# Side-chain swaps in a nanobody against a carrier domain-containing protein

The target was a carrier domain-containing protein.

Target sequence: MALTPHAAGRHRVRERRSATMSTAEEISTLLVANFGTDPLAIAPEVSLRHLRLDSLALEELRLIIEDRMGVDLDDVQLSSRDTVGRLVDLVHRKAAA

Starting nanobody, numbered sequentially along the chain: QVQLVESGGGLVQAGGSLRLSCAASGSIFSILIMGWYRQAPGKERELVAAILGNGGTNYADSVKGRFTISRDNAKNTVYLQMNSLKPEDTAVYYCNFLVKQSPGPGRGIYYYWGKGTPVTVSS

This is the structural model for those sequences.
């Protein structure tokens, strides 16, 4: 993946949603589709820094999750030290509210 | 649809300055991220600077302290002030905006790219 999807200027963030997908599955799909993350590298204990998400990518991720999953993350600031598992838990709680 | 129009590129001597501008027009509810990328011949495109909706900024290490990104929200315009230019800064500079065209979640957000403005820094 020489040019990443989030840097490649694709015109529309791909919107795909299934009523049966878990929060974890949805977030994994967004990471792969929009950031080119290796799906085999995604696990709950893995930090966002390990997935090579810098501060710009983290803000992009927050915005894509808001748009694709219909949650309000205005009061959320993602950290590179956060794990995928903590991100999933946070989004799951926001989706339930 | 959204159009990005870049300006301000050109030829400058090392140590000089240039100011790039990029203005967006079209169906815009809000601009979520504004950024500048560059691509030198034979190299991959790289992030130069970005400004986030909350005002936070991100700079490549190679330009930190020399380049400043700023925005004018009333004009949907991003700027890149490039000072202390070096021959290594020679590239085509592209603006990139992440745009929300309609209110409400799930309505789609889109990346738009400018056509690029060439910058040449002579030694």
């Amino acid at each position: 993946m020489a040019l990443t999807p989030h840097a490649a200027g694709r015109h529309r963030v791909r919107e795909r949603r299934s009523a049966t997908m878990s929060t974890a599955e949805e977030i994994s799909t967004l990471l792969v589709a929009n950031f080119g993350t290796d799906p085999l590298a995604i696990a709950p204990e893995v930090s966002l820094r390990h997935l090579r998400l810098d501060s710009l990518a983290l803000e992009e991720l927050r915005l894509i999750i808001e748009d694709r999953m219909g949650v309000d993350l205005d009061d959320v600031q993602l950290s590179s030290r956060d794990t995928v598992g903590r991100l999933v838990d946070l989004v799951h709680r926001k989706a339930a509210a | 649809q959204v159009q990005l129009v870049e300006s301000g590129g050109g030829l400058v001597q090392a140590g000089g300055s240039l100011r790039l501008s990029c203005a967006a027009s079209g169906s815009i509810f809000s601009i979520l991220i504004m950024g500048w990328y560059r691509q030198a011949p034979g190299k991959e495109r790289e992030l130069v600077a970005a400004i986030l909706g909350n005002g936070g900024t991100n700079y490549a290490d190679s330009v930190k302290g020399r380049f400043t990104i700023s925005r004018d929200n009333a004009k949907n315009t991003v700027y890149l002030q490039m000072n202390s230019l070096k021959p290594e800064d020679t590239a085509v500079y592209y603006c990139n905006f992440l745009v929300k065209q309609s209110p409400g979640p799930g309505r789609g957000i889109y990346y738009y790219w400018g056509k690029g403005t060439p910058v040449t820094v002579s030694s």

All structures and binding changes described here came from computer prediction, with none measured in the lab.

## 1. I109W

The CDR3 swap I109W was predicted to be severely damaging. In the starting design, the first incumbent, isoleucine rested against the target's helical residues L63, I64 and D67. With tryptophan, the nanobody could not be placed reliably. The large, rigid indole may have needed more room than this spot offered.

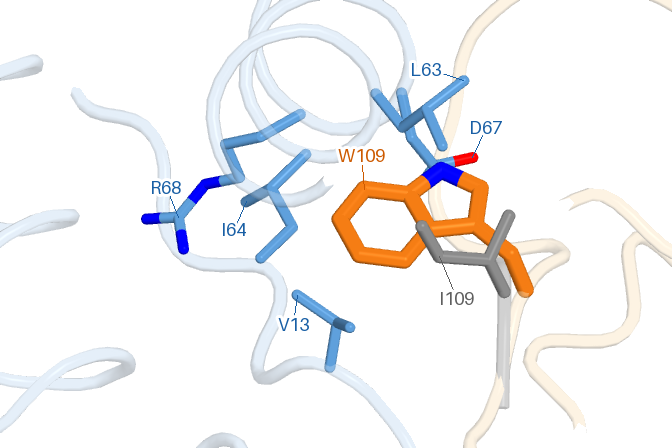
I109W overlaid on the earlier pose near target L63, I64 and D67, with the old side chain gray, the new one orange and target residues blue. The close-ups each come from a single predicted structure, whose polar contacts are dashed; the text counts only contacts that most of the models share.

## 2. R107E

R107E, also in CDR3, came out far behind in the prediction. Arginine had only grazed the target's D67, and the glutamate design had no trustworthy pose. Charge acts beyond direct contact, so turning a positive residue negative near an aspartate plausibly replaced attraction with repulsion.

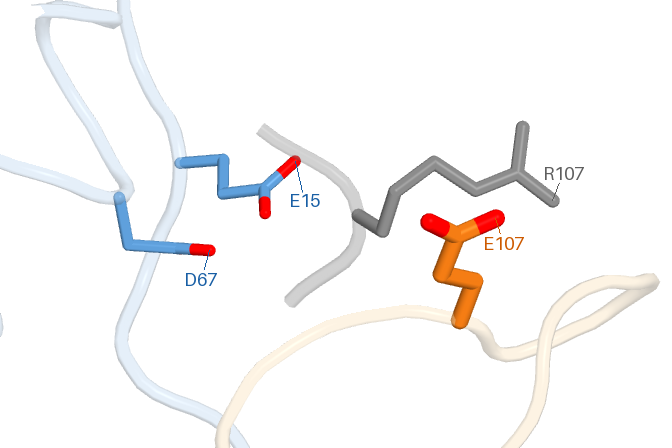
R107E overlaid on the earlier pose, with target E15 and D67.

## 3. Y111D

With Y111D in CDR3, the design ranked much lower. Tyrosine had formed a hydrogen bond with the target's E60, whereas aspartate left the complex uncertain. The swap removed a large, mostly nonpolar ring and introduced a negative charge near a glutamate, and either change could have hurt.

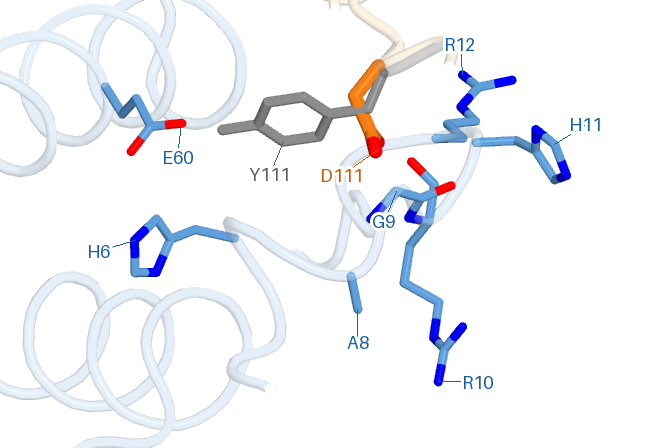
Y111D overlaid on the earlier pose, with target residues including R10, R12 and E60.

## 4. N58G

The CDR2 swap N58G was predicted to bind far more weakly. Asparagine had made a hydrogen bond to the target's S55, and no dependable pose emerged without it. Glycine has no side chain to offer that surface, and its flexibility may also have loosened CDR2.

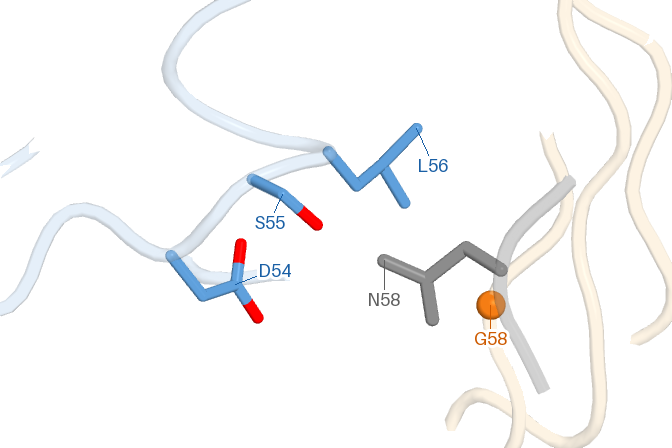
N58G, shown with target D54, S55 and L56.

## 5. A50V

A50V, in CDR2, fell well behind the incumbent in the prediction. Alanine's methyl group had lain against the target's L56, but the valine design could not be positioned with confidence. Although both residues are hydrophobic, the fit was probably too close for two extra methyl groups.

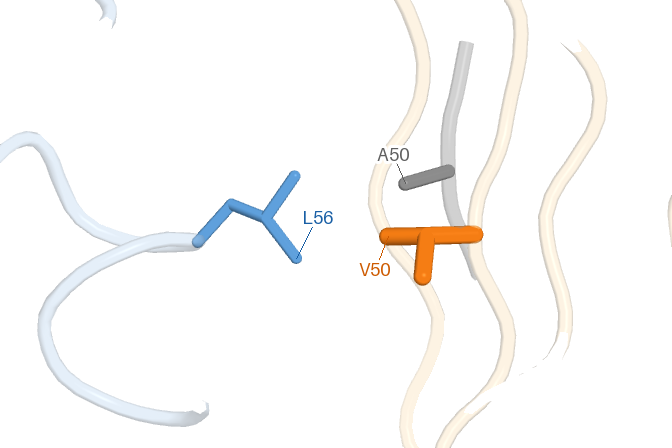
A50V, shown with target L56.

## 6. N58F

N58F, in CDR2, was predicted to be advantageous, and this design became the incumbent. Asparagine's hydrogen bond to the target's S55 gave way to a phenyl ring lying across both S55 and L56. That bond was therefore dispensable. Taken with the glycine result, this suggested that the position benefited from covering target surface, particularly the nonpolar leucine.

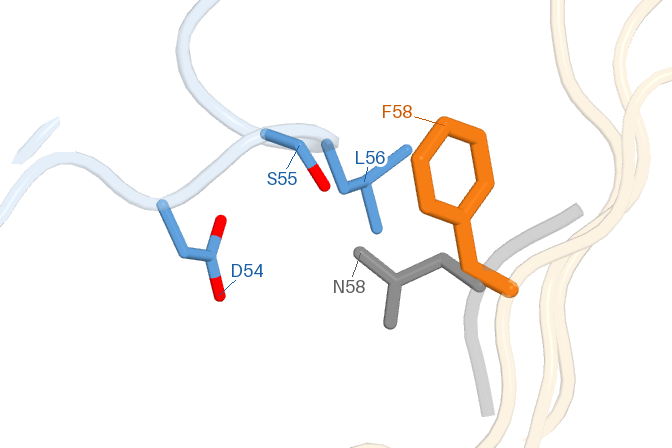
N58F, shown with target D54, S55 and L56.

## 7. I33Y

Adding the CDR1 swap I33Y to the N58F design lowered its rank sharply. Isoleucine had nestled against the target's E60 and L63, while tyrosine yielded no credible arrangement. A long aromatic side chain may have held the nanobody away from a helix that a compact one could approach closely.

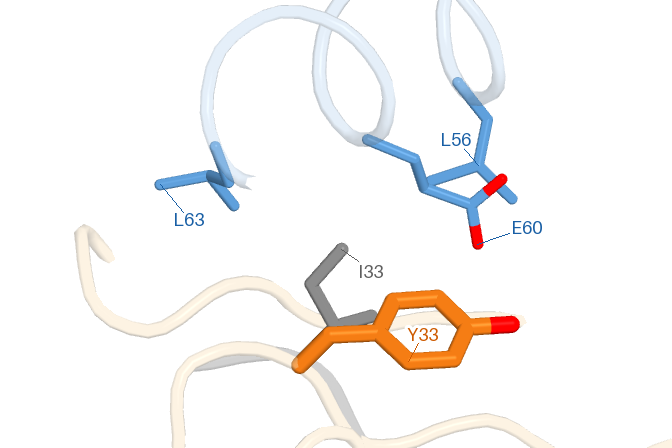
I33Y overlaid on the earlier pose, with target L56, E60 and L63.

## 8. Y111E

The CDR3 swap Y111E came out behind in the prediction. Tyrosine's hydrogen bond to the target's E60 disappeared as the pose shifted. Glutamate instead engaged the target's N-terminal stretch, touching L3, forming salt bridges with R10 and R12, and sitting backbone to backbone with R10 through a hydrogen bond. The nanobody's L98 and I109 also gained contacts with R12.

As with aspartate, a negative charge seemed unwelcome near E60. New salt bridges in a different pose were not enough to beat the incumbent.

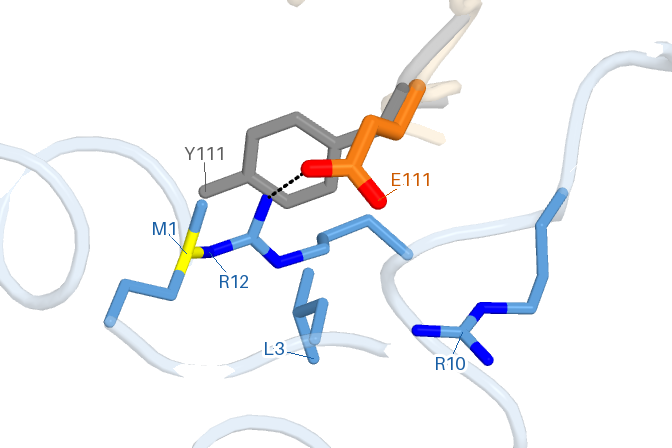
Y111E with the old binder overlaid on the new pose, beside target L3, R10 and R12.

## 9. L32I

L32I, in CDR1, was predicted to be highly damaging. Leucine had only brushed the target's L63 in the incumbent, yet its isomer left the pose unresolved. So light a contact did not explain the loss, though leucine's shape may have mattered to the conformation of the loop.

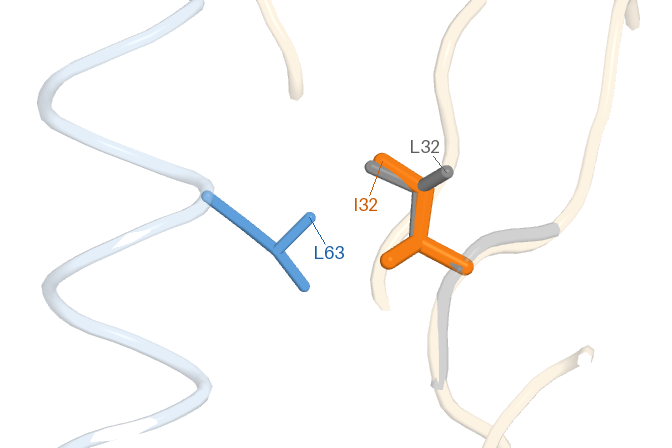
L32I overlaid on the earlier pose, with target L63.

## 10. L52E

The design carrying L52E in CDR2 was predicted to bind more weakly. Leucine had leaned on the target's E59, and glutamate kept that contact while bringing two negative charges together. The pose moved, with the nanobody's L98 meeting target E60 and its Y111 meeting N34 and I64. Repulsion from E59 likely outweighed those additions.

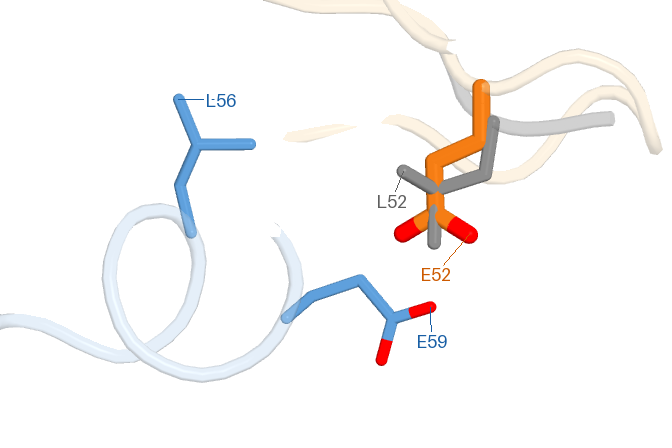
L52E, shown with target L56 and E59.

## 11. L98I

L98I, in CDR3, ranked far lower. Leucine had made marginal contact with the target's L63. Isoleucine settled against the target's E60 instead, and the hydrogen bond between that glutamate and the nanobody's Y111 was lost. Moving the side-chain branch closer to the backbone may have disturbed the packing around E60.

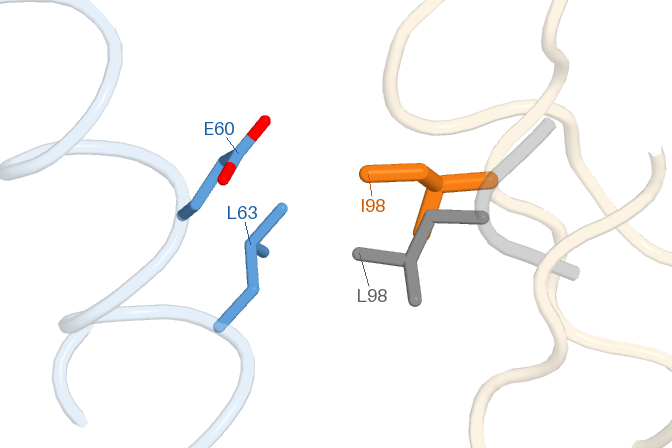
L98I, shown with target E60 and L63.

## 12. Y111I

The CDR3 swap Y111I came out ahead in the prediction and joined N58F in the new incumbent. In place of tyrosine's hydrogen bond to the target's E60, isoleucine tucked against N34, F35, E60 and I64. The phenylalanine and isoleucine in that patch offered natural partners for a branched hydrocarbon, which could explain why it did better than tyrosine or either acid.

The pose also shifted. The nanobody's I33 reached target E59, and its framework residue Y37 gained packing and a hydrogen bond with D54. Meanwhile its L52 left E59, and its F58 left S55 and L56. The advantage may thus have reflected the whole rearranged interface.

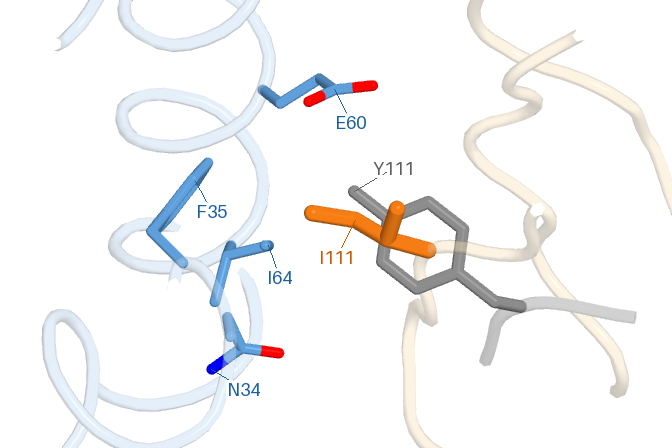
Y111I, shown with target N34, F35, E60 and I64.

## 13. N96A

Against the new incumbent, N96A at the base of CDR3 was predicted to bind much more weakly. Asparagine had sat just within reach of the target's L56 and E60, and the alanine design found no convincing placement. Those faint contacts left the size of the loss unexplained, although the amide might have helped support CDR3.

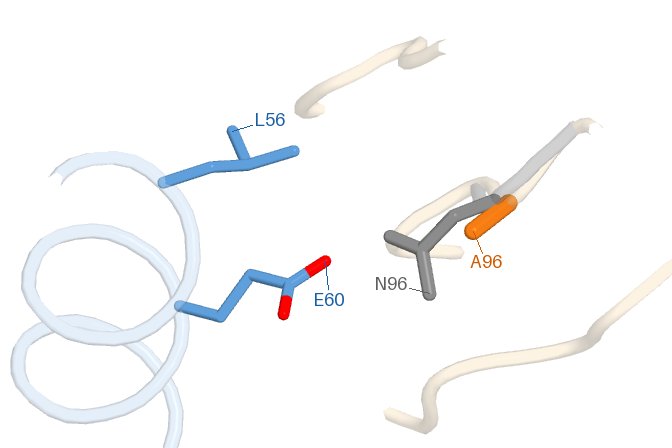
N96A overlaid on the earlier pose, with target L56 and E60.

## 14. L32Q

L32Q, in CDR1, finished far behind in the prediction. Glutamine made fuller contact with the target's L63 than leucine had, but the nanobody shifted. Its I33 lost target E60, and its Y37 lost both packing and hydrogen bonding with D54. The local gain apparently came at the expense of contacts elsewhere.

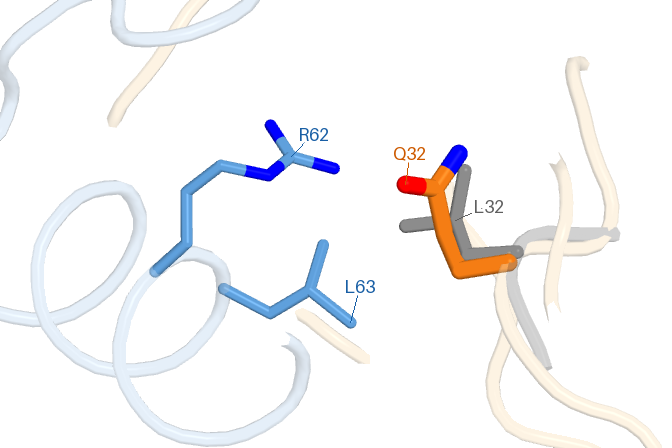
L32Q with the old binder overlaid on the new pose, beside target R62 and L63.

## 15. I111H

The CDR3 swap I111H ranked much lower than the incumbent. Where isoleucine had fitted against the target's N34, F35, E60 and I64, histidine merely skimmed E60. The nanobody's L52 and F58 recovered their earlier contacts, while its I33 lost target E59 and its Y37 lost D54. This largely undid the rearrangement seen with Y111I, suggesting that a flat, polar ring could not occupy the patch as isoleucine did.

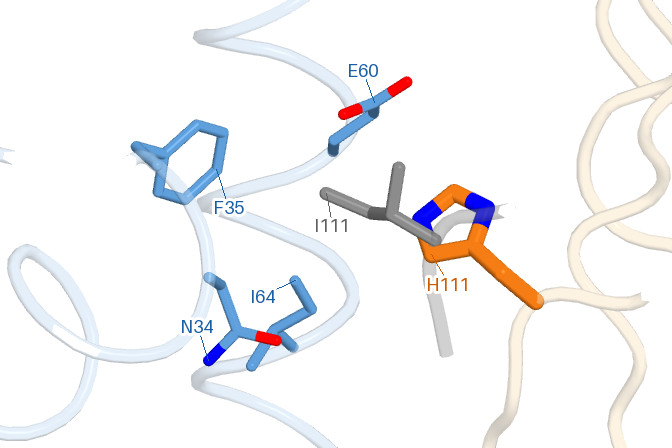
I111H, shown with target N34, F35, E60 and I64.

## 16. L32R

Placing arginine in CDR1 with L32R was predicted to be strongly damaging. Like leucine, it scarcely reached the target's L63. The changes appeared in CDR3, where K100 gained a salt bridge with target D67, and I109 gained contact with I64 but lost its backbone hydrogen bond to D67. That bond may have mattered, but the contacts gave no clear cause. With isoleucine, glutamine and arginine all far behind, leucine 32 seemed to have an indirect, structural role.

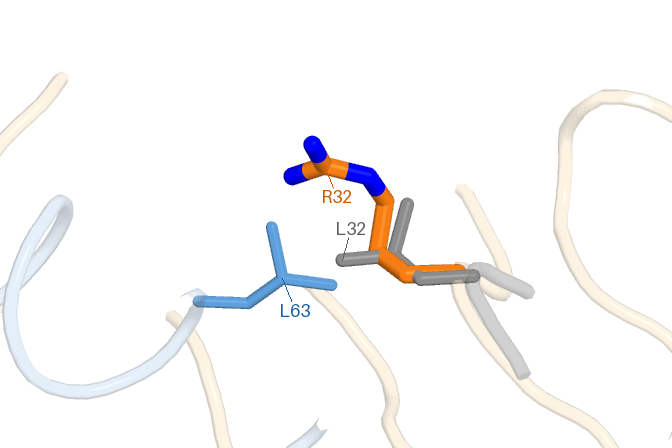
L32R, shown with target L63.

## 17. I109V

I109V, in CDR3, was predicted to bind more tightly and was carried forward. Valine kept both of isoleucine's interactions with the target's D67, the packing and the backbone hydrogen bond, so the contacts alone did not account for the gain. One carbon fewer may have let the loop sit more comfortably, consistent with the earlier result for bulky tryptophan.

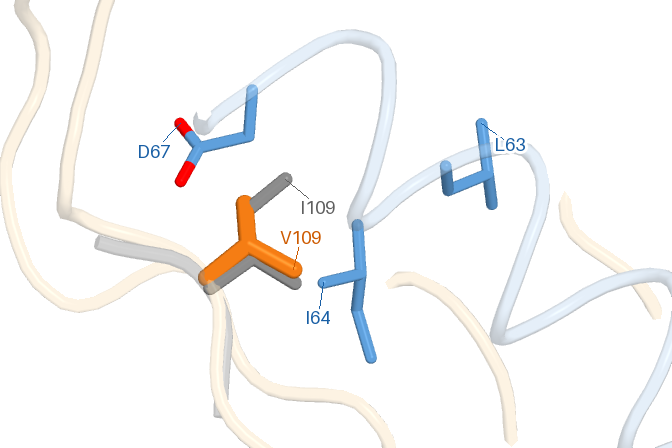
I109V, shown with target L63, I64 and D67.

## The final design and what the target wants

The best design combined N58F, Y111I and I109V. It ranked far higher than the starting nanobody, and its interface was predicted with confidence.

Final sequence: QVQLVESGGGLVQAGGSLRLSCAASGSIFSILIMGWYRQAPGKERELVAAILGNGGTFYADSVKGRFTISRDNAKNTVYLQMNSLKPEDTAVYYCNFLVKQSPGPGRGVYIYWGKGTPVTVSS

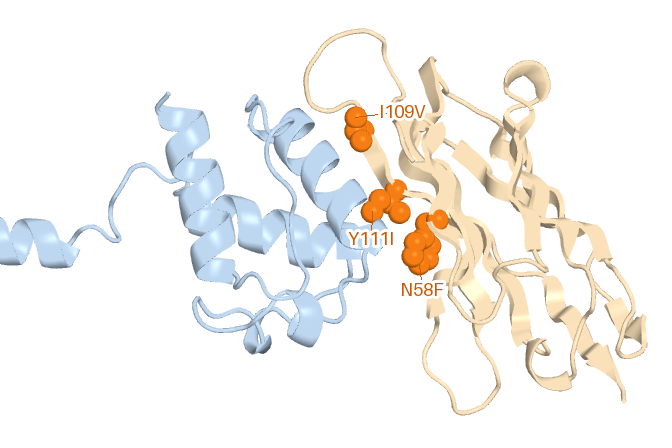
The whole final complex, with the target pale blue, the binder pale orange and the side chains that differ from the start as orange spheres.

The predictions favored compact hydrophobic side chains against the target's helical surface. The nanobody's I111 covered target N34, F35, E60 and I64, while its I33 and L98 both lay over E60 and L63. Target L56 was surrounded by the nanobody's I33, Y37, L47 and A50, with alanine preferred to valine at 50. Phenylalanine was the best residue tried at 58, although its direct contacts were absent from the final pose.

Polar contacts completed the modelled interface. The backbone of the nanobody's G106, R107, G108 and V109 formed hydrogen bonds with target D67, with valine the preferred side chain at 109. In the framework, Y37 formed a hydrogen bond with target D54 and E44 a salt bridge with R52, though neither framework position was varied.

The predictions disfavored acidic residues at nanobody positions 52, 107 and 111, which lay near target E59, D67 and E60, respectively. They also disfavored large rings at 33 and 109, histidine at 111 and glycine at 58. Finally, they favored retaining L32, N96 and L98, where every swap tried was costly even though the original residue made little direct contact at the time.